# Designing a nanobody against nicotinate-nucleotide adenylyltransferase

The target is nicotinate-nucleotide adenylyltransferase from Flavobacteriaceae: MKNVLIGLLLLGLTSLAYAQDKPANADKDADVEEVKLTGVTVKNMNSNYLNKVQDPTTPERVVQLENTAARYDLTTSDIYDGNHEAYEVIFEQTNGKIIATYNKDGQILTSFEKFTDLTLPAPVRNSLYKEYPGWTVHKDAYLVSYYEGTDTVKKLYRIQLRKENQKLNLKCDVDGNIL

The starting nanobody, numbered sequentially along its chain: QVQLVESGGGLVQAGDSLRLSCAASGRTDDIDAMAWFRQAPGKEREFVAAINVVFDITYYADSVRGRFTISKDNAKNTVNLRMNSLKSEDTAIYYCAASDAIIPLSRLSESAYDYWGQGTQVTVSS

Co-folded model of the target and the binder:
């Protein structure tokens, strides 16, 4: 017998409910509210979001928080009233953050993500070893920008290398191309 | 620790343009967002513009959209605010702010920013 619920409780999410509503305007406006959660109620799949932000190189720590955002049940939130075109939720864990905007149906419209201190995926590590022999990774950040619609997903590693007293800041895509 | 220094303020006439600059120094490698806020006499500090410096995404208060432009200069580690078509209601002390966290779209409030400059005065006379 598997204890599936234990895995969801280990995410350590925090929530901060802040509700400041603007009247909806069909032409250009979206009302956005910020919520941090300490727990997650699983309801939605958000497969379009997951299919775009996740790829074979996506680190496990990133996958876990992205799955939490995808499954978040907005309709049980204290701030949900069904009258806004968008709702904003913050998911936080140690060294990871996702800020996701949902429509009233719980579908993710946007996501901005930052993770630090990851195990870099093999394409990125291999490119660094090849192009910068003798340098070591001092720190890293993985950043994602998602907009619902297929052409706006951006994924970026920001990496600082050190060698003796020298430092080098660089950007790398998920395929290991140094930009 | 990040230090922010604003420059470019001054006295101008309504309709004029002005460019503010904010130079960041110190531990700036992890800064993800920079912003401008302003405070008019007797009022609370209010949001003006912000930029996500990683993906170059910009945000503007409704009162300045179309007139002000926030941009970054990677070579100088600076963020600029170009202010066109200035009005007397734009008179304020302008503050630069920075955060090492990604900023929610709906909360462009000062509480999202950990680092602040000293401010630069902009005065628009009619």
């Amino acid at each position: 017998m598997k204890n599936v619920l234990i895995g969801l409780l280990l995410l350590g999410l925090t929530s901060l409910a802040y509700a400041q509503d603007k009247p909806a305007n069909a032409d250009k406006d979206a009302d956005v509210e910020e919520v941090k959660l300490t727990g997650v109620t699983v309801k939605n799949m958000n497969s379009n979001y997951l299919n775009k932000v996740q790829d074979p190189t996506t680190p496990e720590r990133v996958v876990q928080l992205e799955n939490t955002a995808a499954r978040y049940d907005l309709t049980t939130s204290d701030i949900y009233d069904g009258n806004h075109e968008a709702y904003e939720v913050i998911f936080e864990q140690t060294n990871g953050k996702i800020i996701a905007t949902y429509n009233k149906d719980g579908q993710i419209l946007t996501s901005f993500e930052k993770f630090t201190d990851l195990t870099l995926p093999a394409p990125v590590r291999n490119s660094l070893y090849k192009e910068y022999p003798g340098w070591t990774v001092h720190k890293d950040a993985y950043l994602v920008s998602y907009y619902e619609g297929t052409d706006t997903v951006k994924k970026l590693y920001r990496i600082q290398l050190r060698k003796e007293n020298q430092k080098l800041n660089l950007k790398c895509d998920v395929d290991g191309n140094i930009l | 620790q990040v230090q922010l220094v604003e420059s470019g303020g001054g006295l101008v006439q309504a309709g004029d343009s002005l460019r503010l600059s904010c130079a960041a120094s110190g531990r700036t490698d992890d800064i993800d967002a920079m912003a401008w806020f302003r405070q008019a006499p007797g009022k609370e500090r209010e949001f003006v513009a912000a930029i996500n410096v990683v993906f170059d995404i910009t945000y503007y208060a409704d009162s300045v959209r179309g007139r002000f432009t926030i941009s970054k200069d990677n070579a100088k580690n600076t963020v600029n605010l170009r202010m066109n078509s200035l009005k007397s209601e734009d008179t304020a002390i302008y503050y630069c702010a920075a955060s090492d966290a990604i900023i929610p779209l709906s909360r462009l409030s000062e509480s999202a920013y950990d680092y602040w400059g000293q401010g630069t005065q902009v005065t628009v006379s009619s």

All structures and effects on binding described here are computed predictions, not laboratory measurements.

## CDR1 and the target's K114 and R158

We begin with the binder swap D32K, and predicted binding worsens sharply. In the parent, meaning the best design so far, D32 packs against the target's K114 and forms salt bridges with both K114 and R158. Lysine would bring positive charge to an already positive patch, a plausible reason why the variant has no reliable pose.

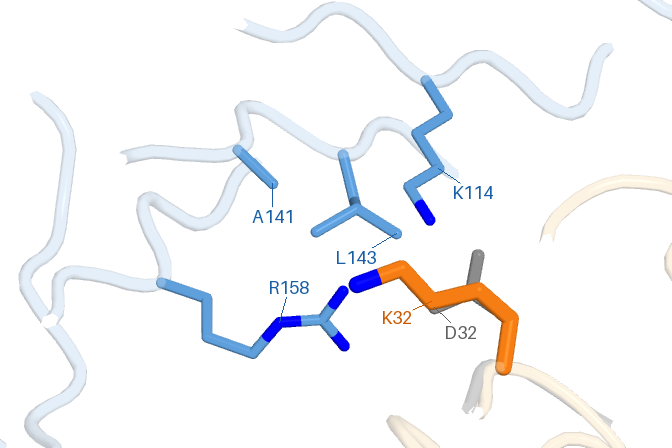
D32K laid onto the parent's pose near K114 and R158, with the old side chain gray, the new one orange and target residues blue. The close-ups each come from a single predicted structure, whose polar contacts are dashed; the discussion ignores those that don't recur across predictions.

The D32N variant is predicted to bind far less tightly than the parent, again without a dependable pose. Asparagine keeps roughly the shape of aspartate and can still hydrogen bond, but it is neutral. This suggests that the negative charge itself matters here.

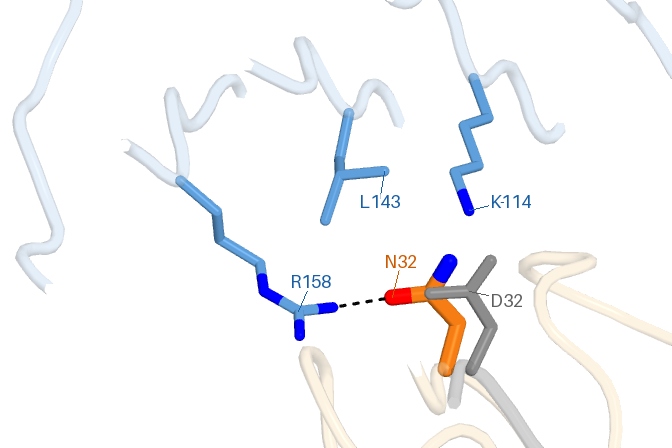
D32N with the target's K114, L143 and R158.

The variant combining D32Y and I57W shows much poorer predicted binding and cannot be placed with confidence. Tyrosine removes the same charge, while tryptophan enlarges a CDR2 residue that rests on the target's F112. Losing D32 could be explanation enough, so we learn little about I57W.

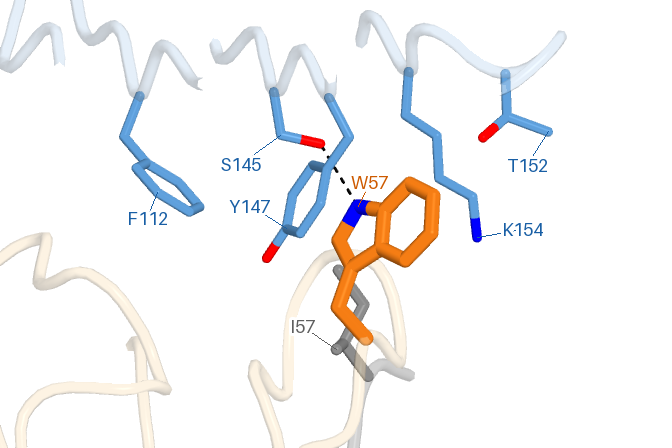
I57W near the target's F112, S145 and Y147.

## CDR3 and the strands bearing E88 and I99

A101S with S106Y is likely a wash for predicted binding. The binder's A101 only grazes the target's K97, and serine finds no lasting contact. S106 hydrogen bonds to the target's E88 through both backbone and side chain, whereas tyrosine merely brushes V4, E88 and T101. The binder's I57 also leaves F112. The contacts do not explain why these losses cost so little.

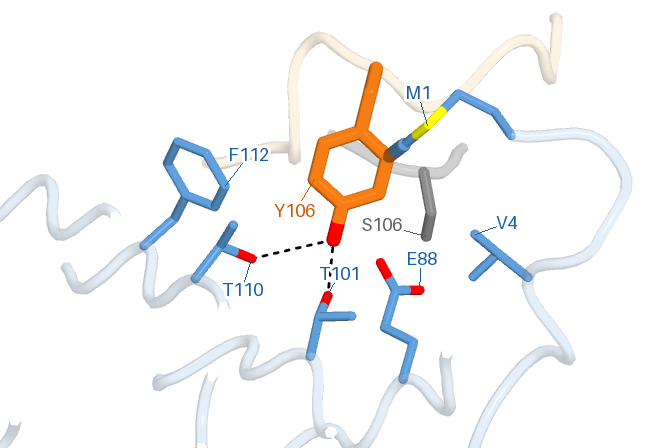
S106Y near the target's V4, E88 and T101, with the parent laid onto the variant's pose.

Next come N52L and L105S, and predicted binding improves. Neither residue at binder position 52 holds a steady contact. At 105, serine gives up leucine's packing on the target's F112 but adds a side-chain hydrogen bond to E88 alongside the backbone one. The binder's I102 also gains packing on K97. A hydroxyl suits a carboxylate partner, though we cannot assign the gain to either swap alone. Both carry forward into the new parent.

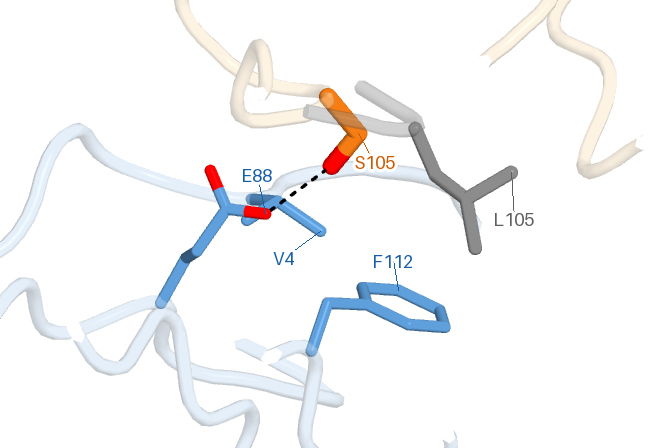
L105S with the target's V4, E88 and F112.

The I103W variant is predicted to bind far less tightly than this parent. Isoleucine scarcely reaches the target's I99, and tryptophan only skims K97 and I99, yet the pose shifts. The binder's I102 loses its backbone hydrogen bond to K97 and its packing on I99, and S106 loses its backbone bond to E88. I57 picks up the target's Y147, evidently too little to compensate. Position 103 may help shape the loop for its neighbors.

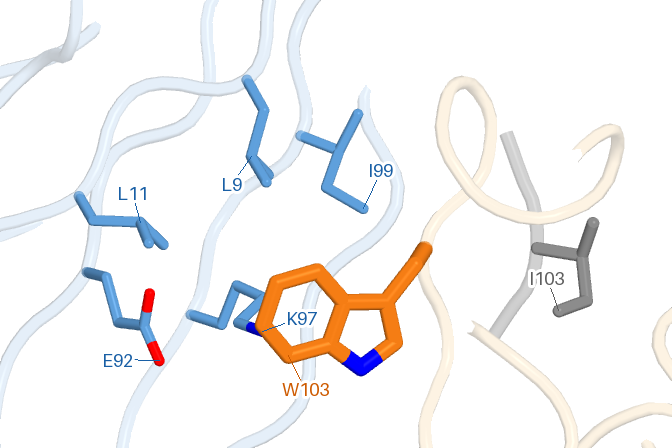
I103W near the target's K97 and I99.

The L108P variant shows better predicted binding and becomes the parent. Neither leucine nor proline makes steady contact with the target, so contacts offer no explanation. Proline restricts the backbone and might favor the bound shape of CDR3.

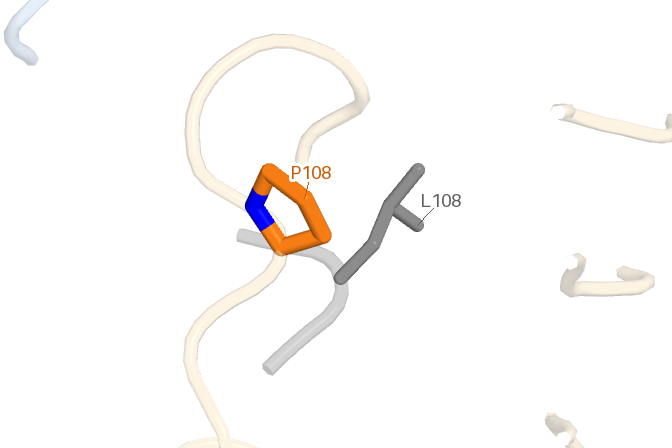
L108P, with no target residue close enough to draw.

I102V with S106Y is likely a major setback for predicted binding. The binder's I102 packs against the target's K97, I99, F112, E113 and K114. Valine, one carbon smaller, loses K97 and E113, along with the backbone bond to K97. Y106 packs on the target's V4 instead of bonding to E88. Nearby, the binder's S105 loses its bonds to E88, and P104 trades I90 for E88. S106Y was tolerated earlier, which casts suspicion on I102V, but both the parent and the accompanying swap differed then.

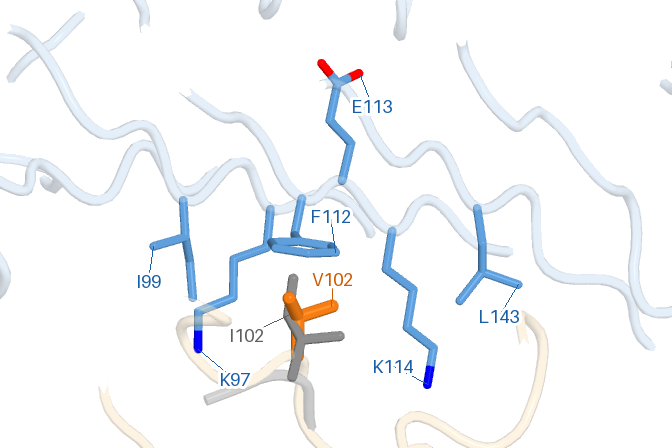
I102V among the target's K97, I99, F112, E113 and K114.

With D100Y and I103F, predicted binding worsens greatly and no trustworthy pose emerges. In the parent, D100 makes a backbone hydrogen bond to the target's K114, and I103 lies at the edge of I99. Tyrosine retains the backbone atoms, but either new aromatic ring could distort the loop. The phenylalanine recalls I103W, although its effect is not isolated.

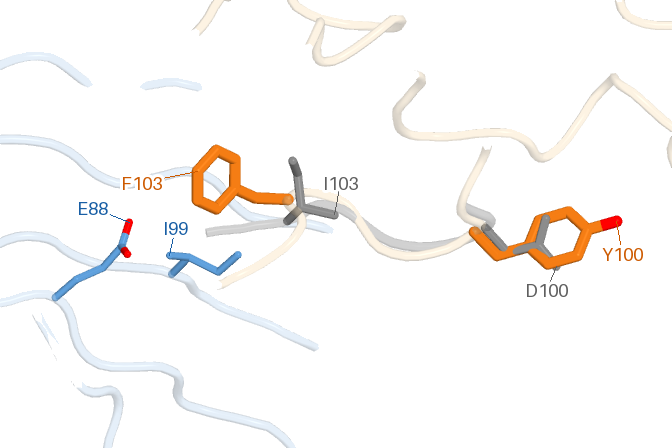
D100Y and I103F laid onto the parent's pose, with the target's E88 and I99.

## CDR2, CDR3 and the surface around F112

The variant carrying I57V and S106R is predicted to bind about as tightly as the parent. Valine preserves packing on the target's F112, and the binder's F55 moves onto F112 while leaving K154 and L156. Arginine could in principle pair with the target's E88, but it makes only glancing contact and forfeits serine's hydrogen bonds. A gain and a loss may be cancelling. Neither swap is kept.

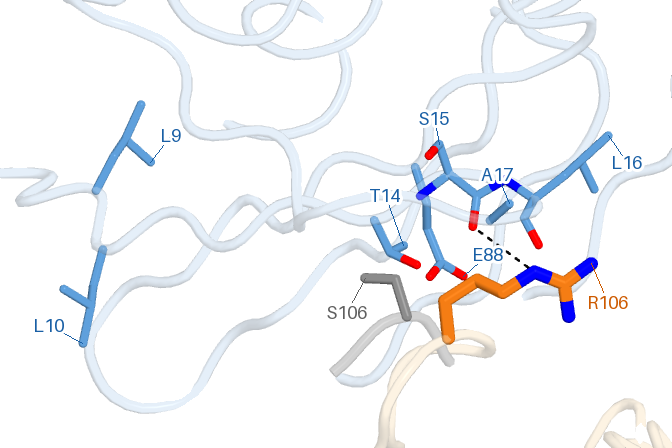
S106R with the target's E88, L9, L10 and residues T14 to A17.

The variant with F55Q and S106D shows far poorer predicted binding, and its pose is uncertain. The parent's F55 spreads across the target's L143, V144, S145, K154 and L156, a surface that polar glutamine would probably cover less well. Aspartate at 106 would put a negative charge beside the target's E88. Either swap could be responsible.

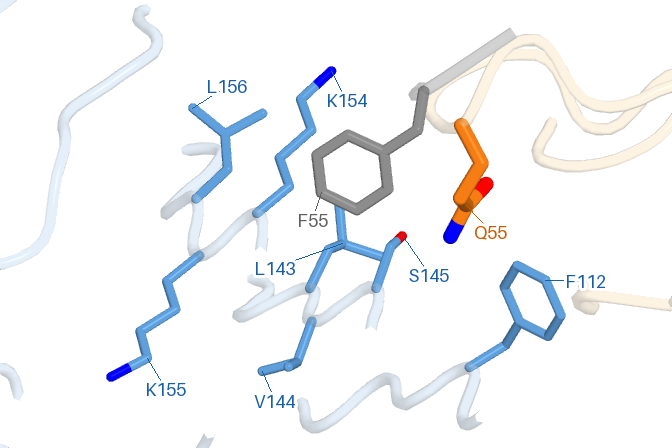
F55Q near the target's L143, V144, S145, K154 and L156.

Y59M with I103L is likely a large setback for predicted binding. Methionine loses the faint contact of the binder's Y59 with F112, while leucine grazes the target's I99 much as isoleucine does. The bigger changes are next door: I102 loses its bond and packing with K97, and P104 leaves I90, although V54 gains the target's L156. The loop may need isoleucine's particular branching at 103, but Y59M could also contribute.

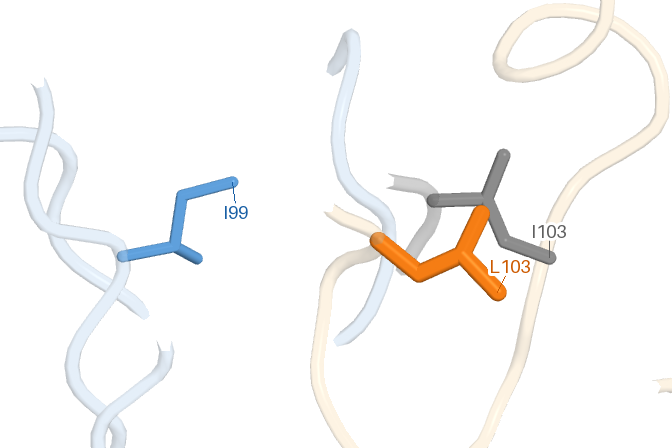
I103L beside the target's I99.

When I57V is paired with A101S, predicted binding improves. The pose shifts, and S101 now hydrogen bonds to the target's K97, which alanine hardly reached. V57 stays on F112, and the binder's F55 again exchanges K154 and L156 for F112. The binder's R27 also approaches the target's R162, a potentially repulsive pairing. Each swap appeared earlier in a neutral variant with a bulky residue at 106, which may have masked a benefit. Neither has been tried alone, and both pass to the new parent.

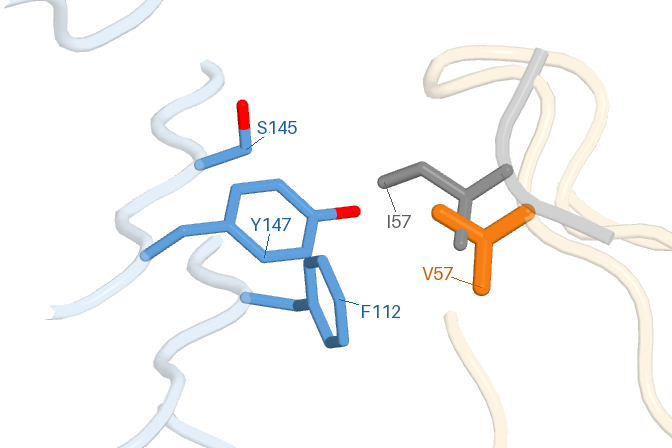
I57V with the target's F112, S145 and Y147.

## The CDR3 residues facing E88

The variant with L52S and S105R is predicted to bind about as tightly as the parent, so the parent stays. L52 by now packs on the target's F112, and serine drops that contact, as does the binder's I102. R105 keeps the backbone bond to E88 but loses the side-chain one. The binder's R27 no longer sits close to R162, which may offset these losses. The hydroxyl at 105 therefore appears dispensable in this setting.

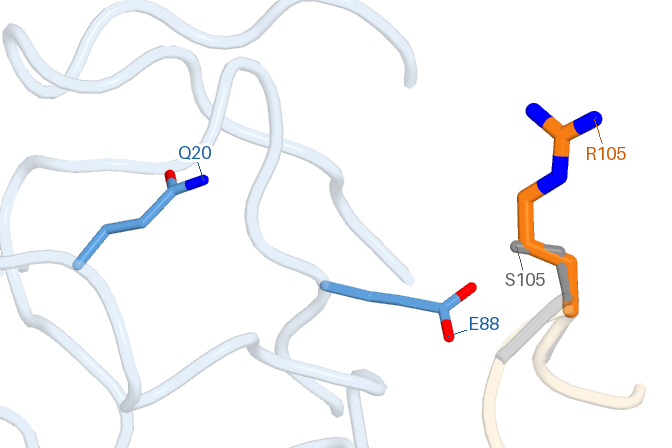
S105R near the target's Q20 and E88.

The S106L variant shows poorer predicted binding and is not kept. Leucine retains the backbone bond to the target's E88 and packs against E88 and T101, but cannot make serine's side-chain hydrogen bond. The binder's F55 regains K154 and R27 moves away from R162, yet the balance is unfavorable. With this swap isolated, we can infer that the hydroxyl is worth more here than added nonpolar contact. In the neutral variants with tyrosine or arginine at 106, the accompanying swaps may have covered its loss.

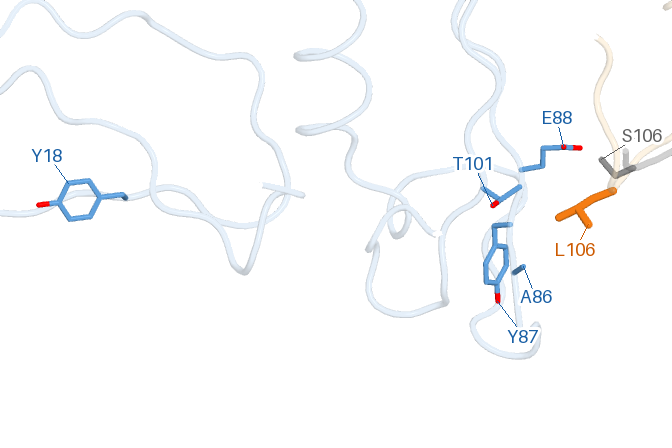
S106L with the target's Y87, E88 and T101.

## The whole interface

The best design carries N52L, I57V, A101S, L105S and L108P. It is predicted to bind far better than the starting nanobody, and its interface is modelled with confidence.

Its sequence is: QVQLVESGGGLVQAGDSLRLSCAASGRTDDIDAMAWFRQAPGKEREFVAAILVVFDVTYYADSVRGRFTISKDNAKNTVNLRMNSLKSEDTAIYYCAASDSIIPSSRPSESAYDYWGQGTQVTVSS

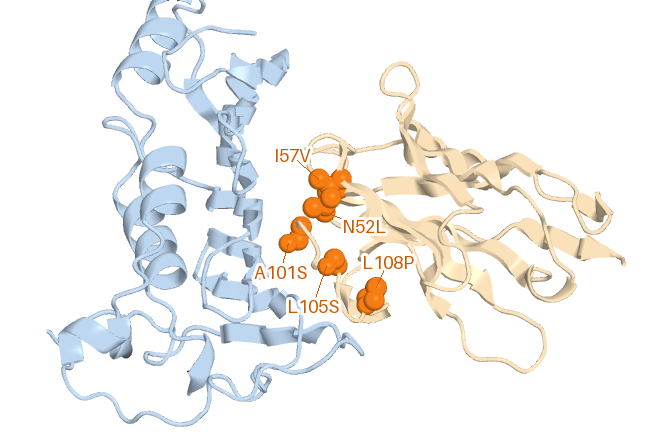
The final complex, with the target pale blue, the binder pale orange and side chains that differ from the start as orange spheres.

The predictions favor acidic CDR1 side chains against the target's basic residues. The clearest case is D32, which bridges K114 and R158. D29 and D30 pair with K167 and K139, though neither was varied.

At the center, they favor nonpolar packing. The binder's L52, F55, V57 and I102 gather on the target's F112, V54 and F55 cover L143, and I102 and P104 rest on I99. The CDR3 backbone bonds to K114 from position 100 and to K97 from 102. Around this core, small hydroxyl side chains fit well, with S101 facing K97 and S105 and S106 facing E88. The evidence is firmest for S106. Away from the target, proline is favored at 108, perhaps for loop shape.

The predictions argue against removing the negative charge at 32, placing leucine at 106, or replacing I103, especially with tryptophan. F55Q, D100Y, I102V and S106D also deserve caution, although each appears only alongside another swap.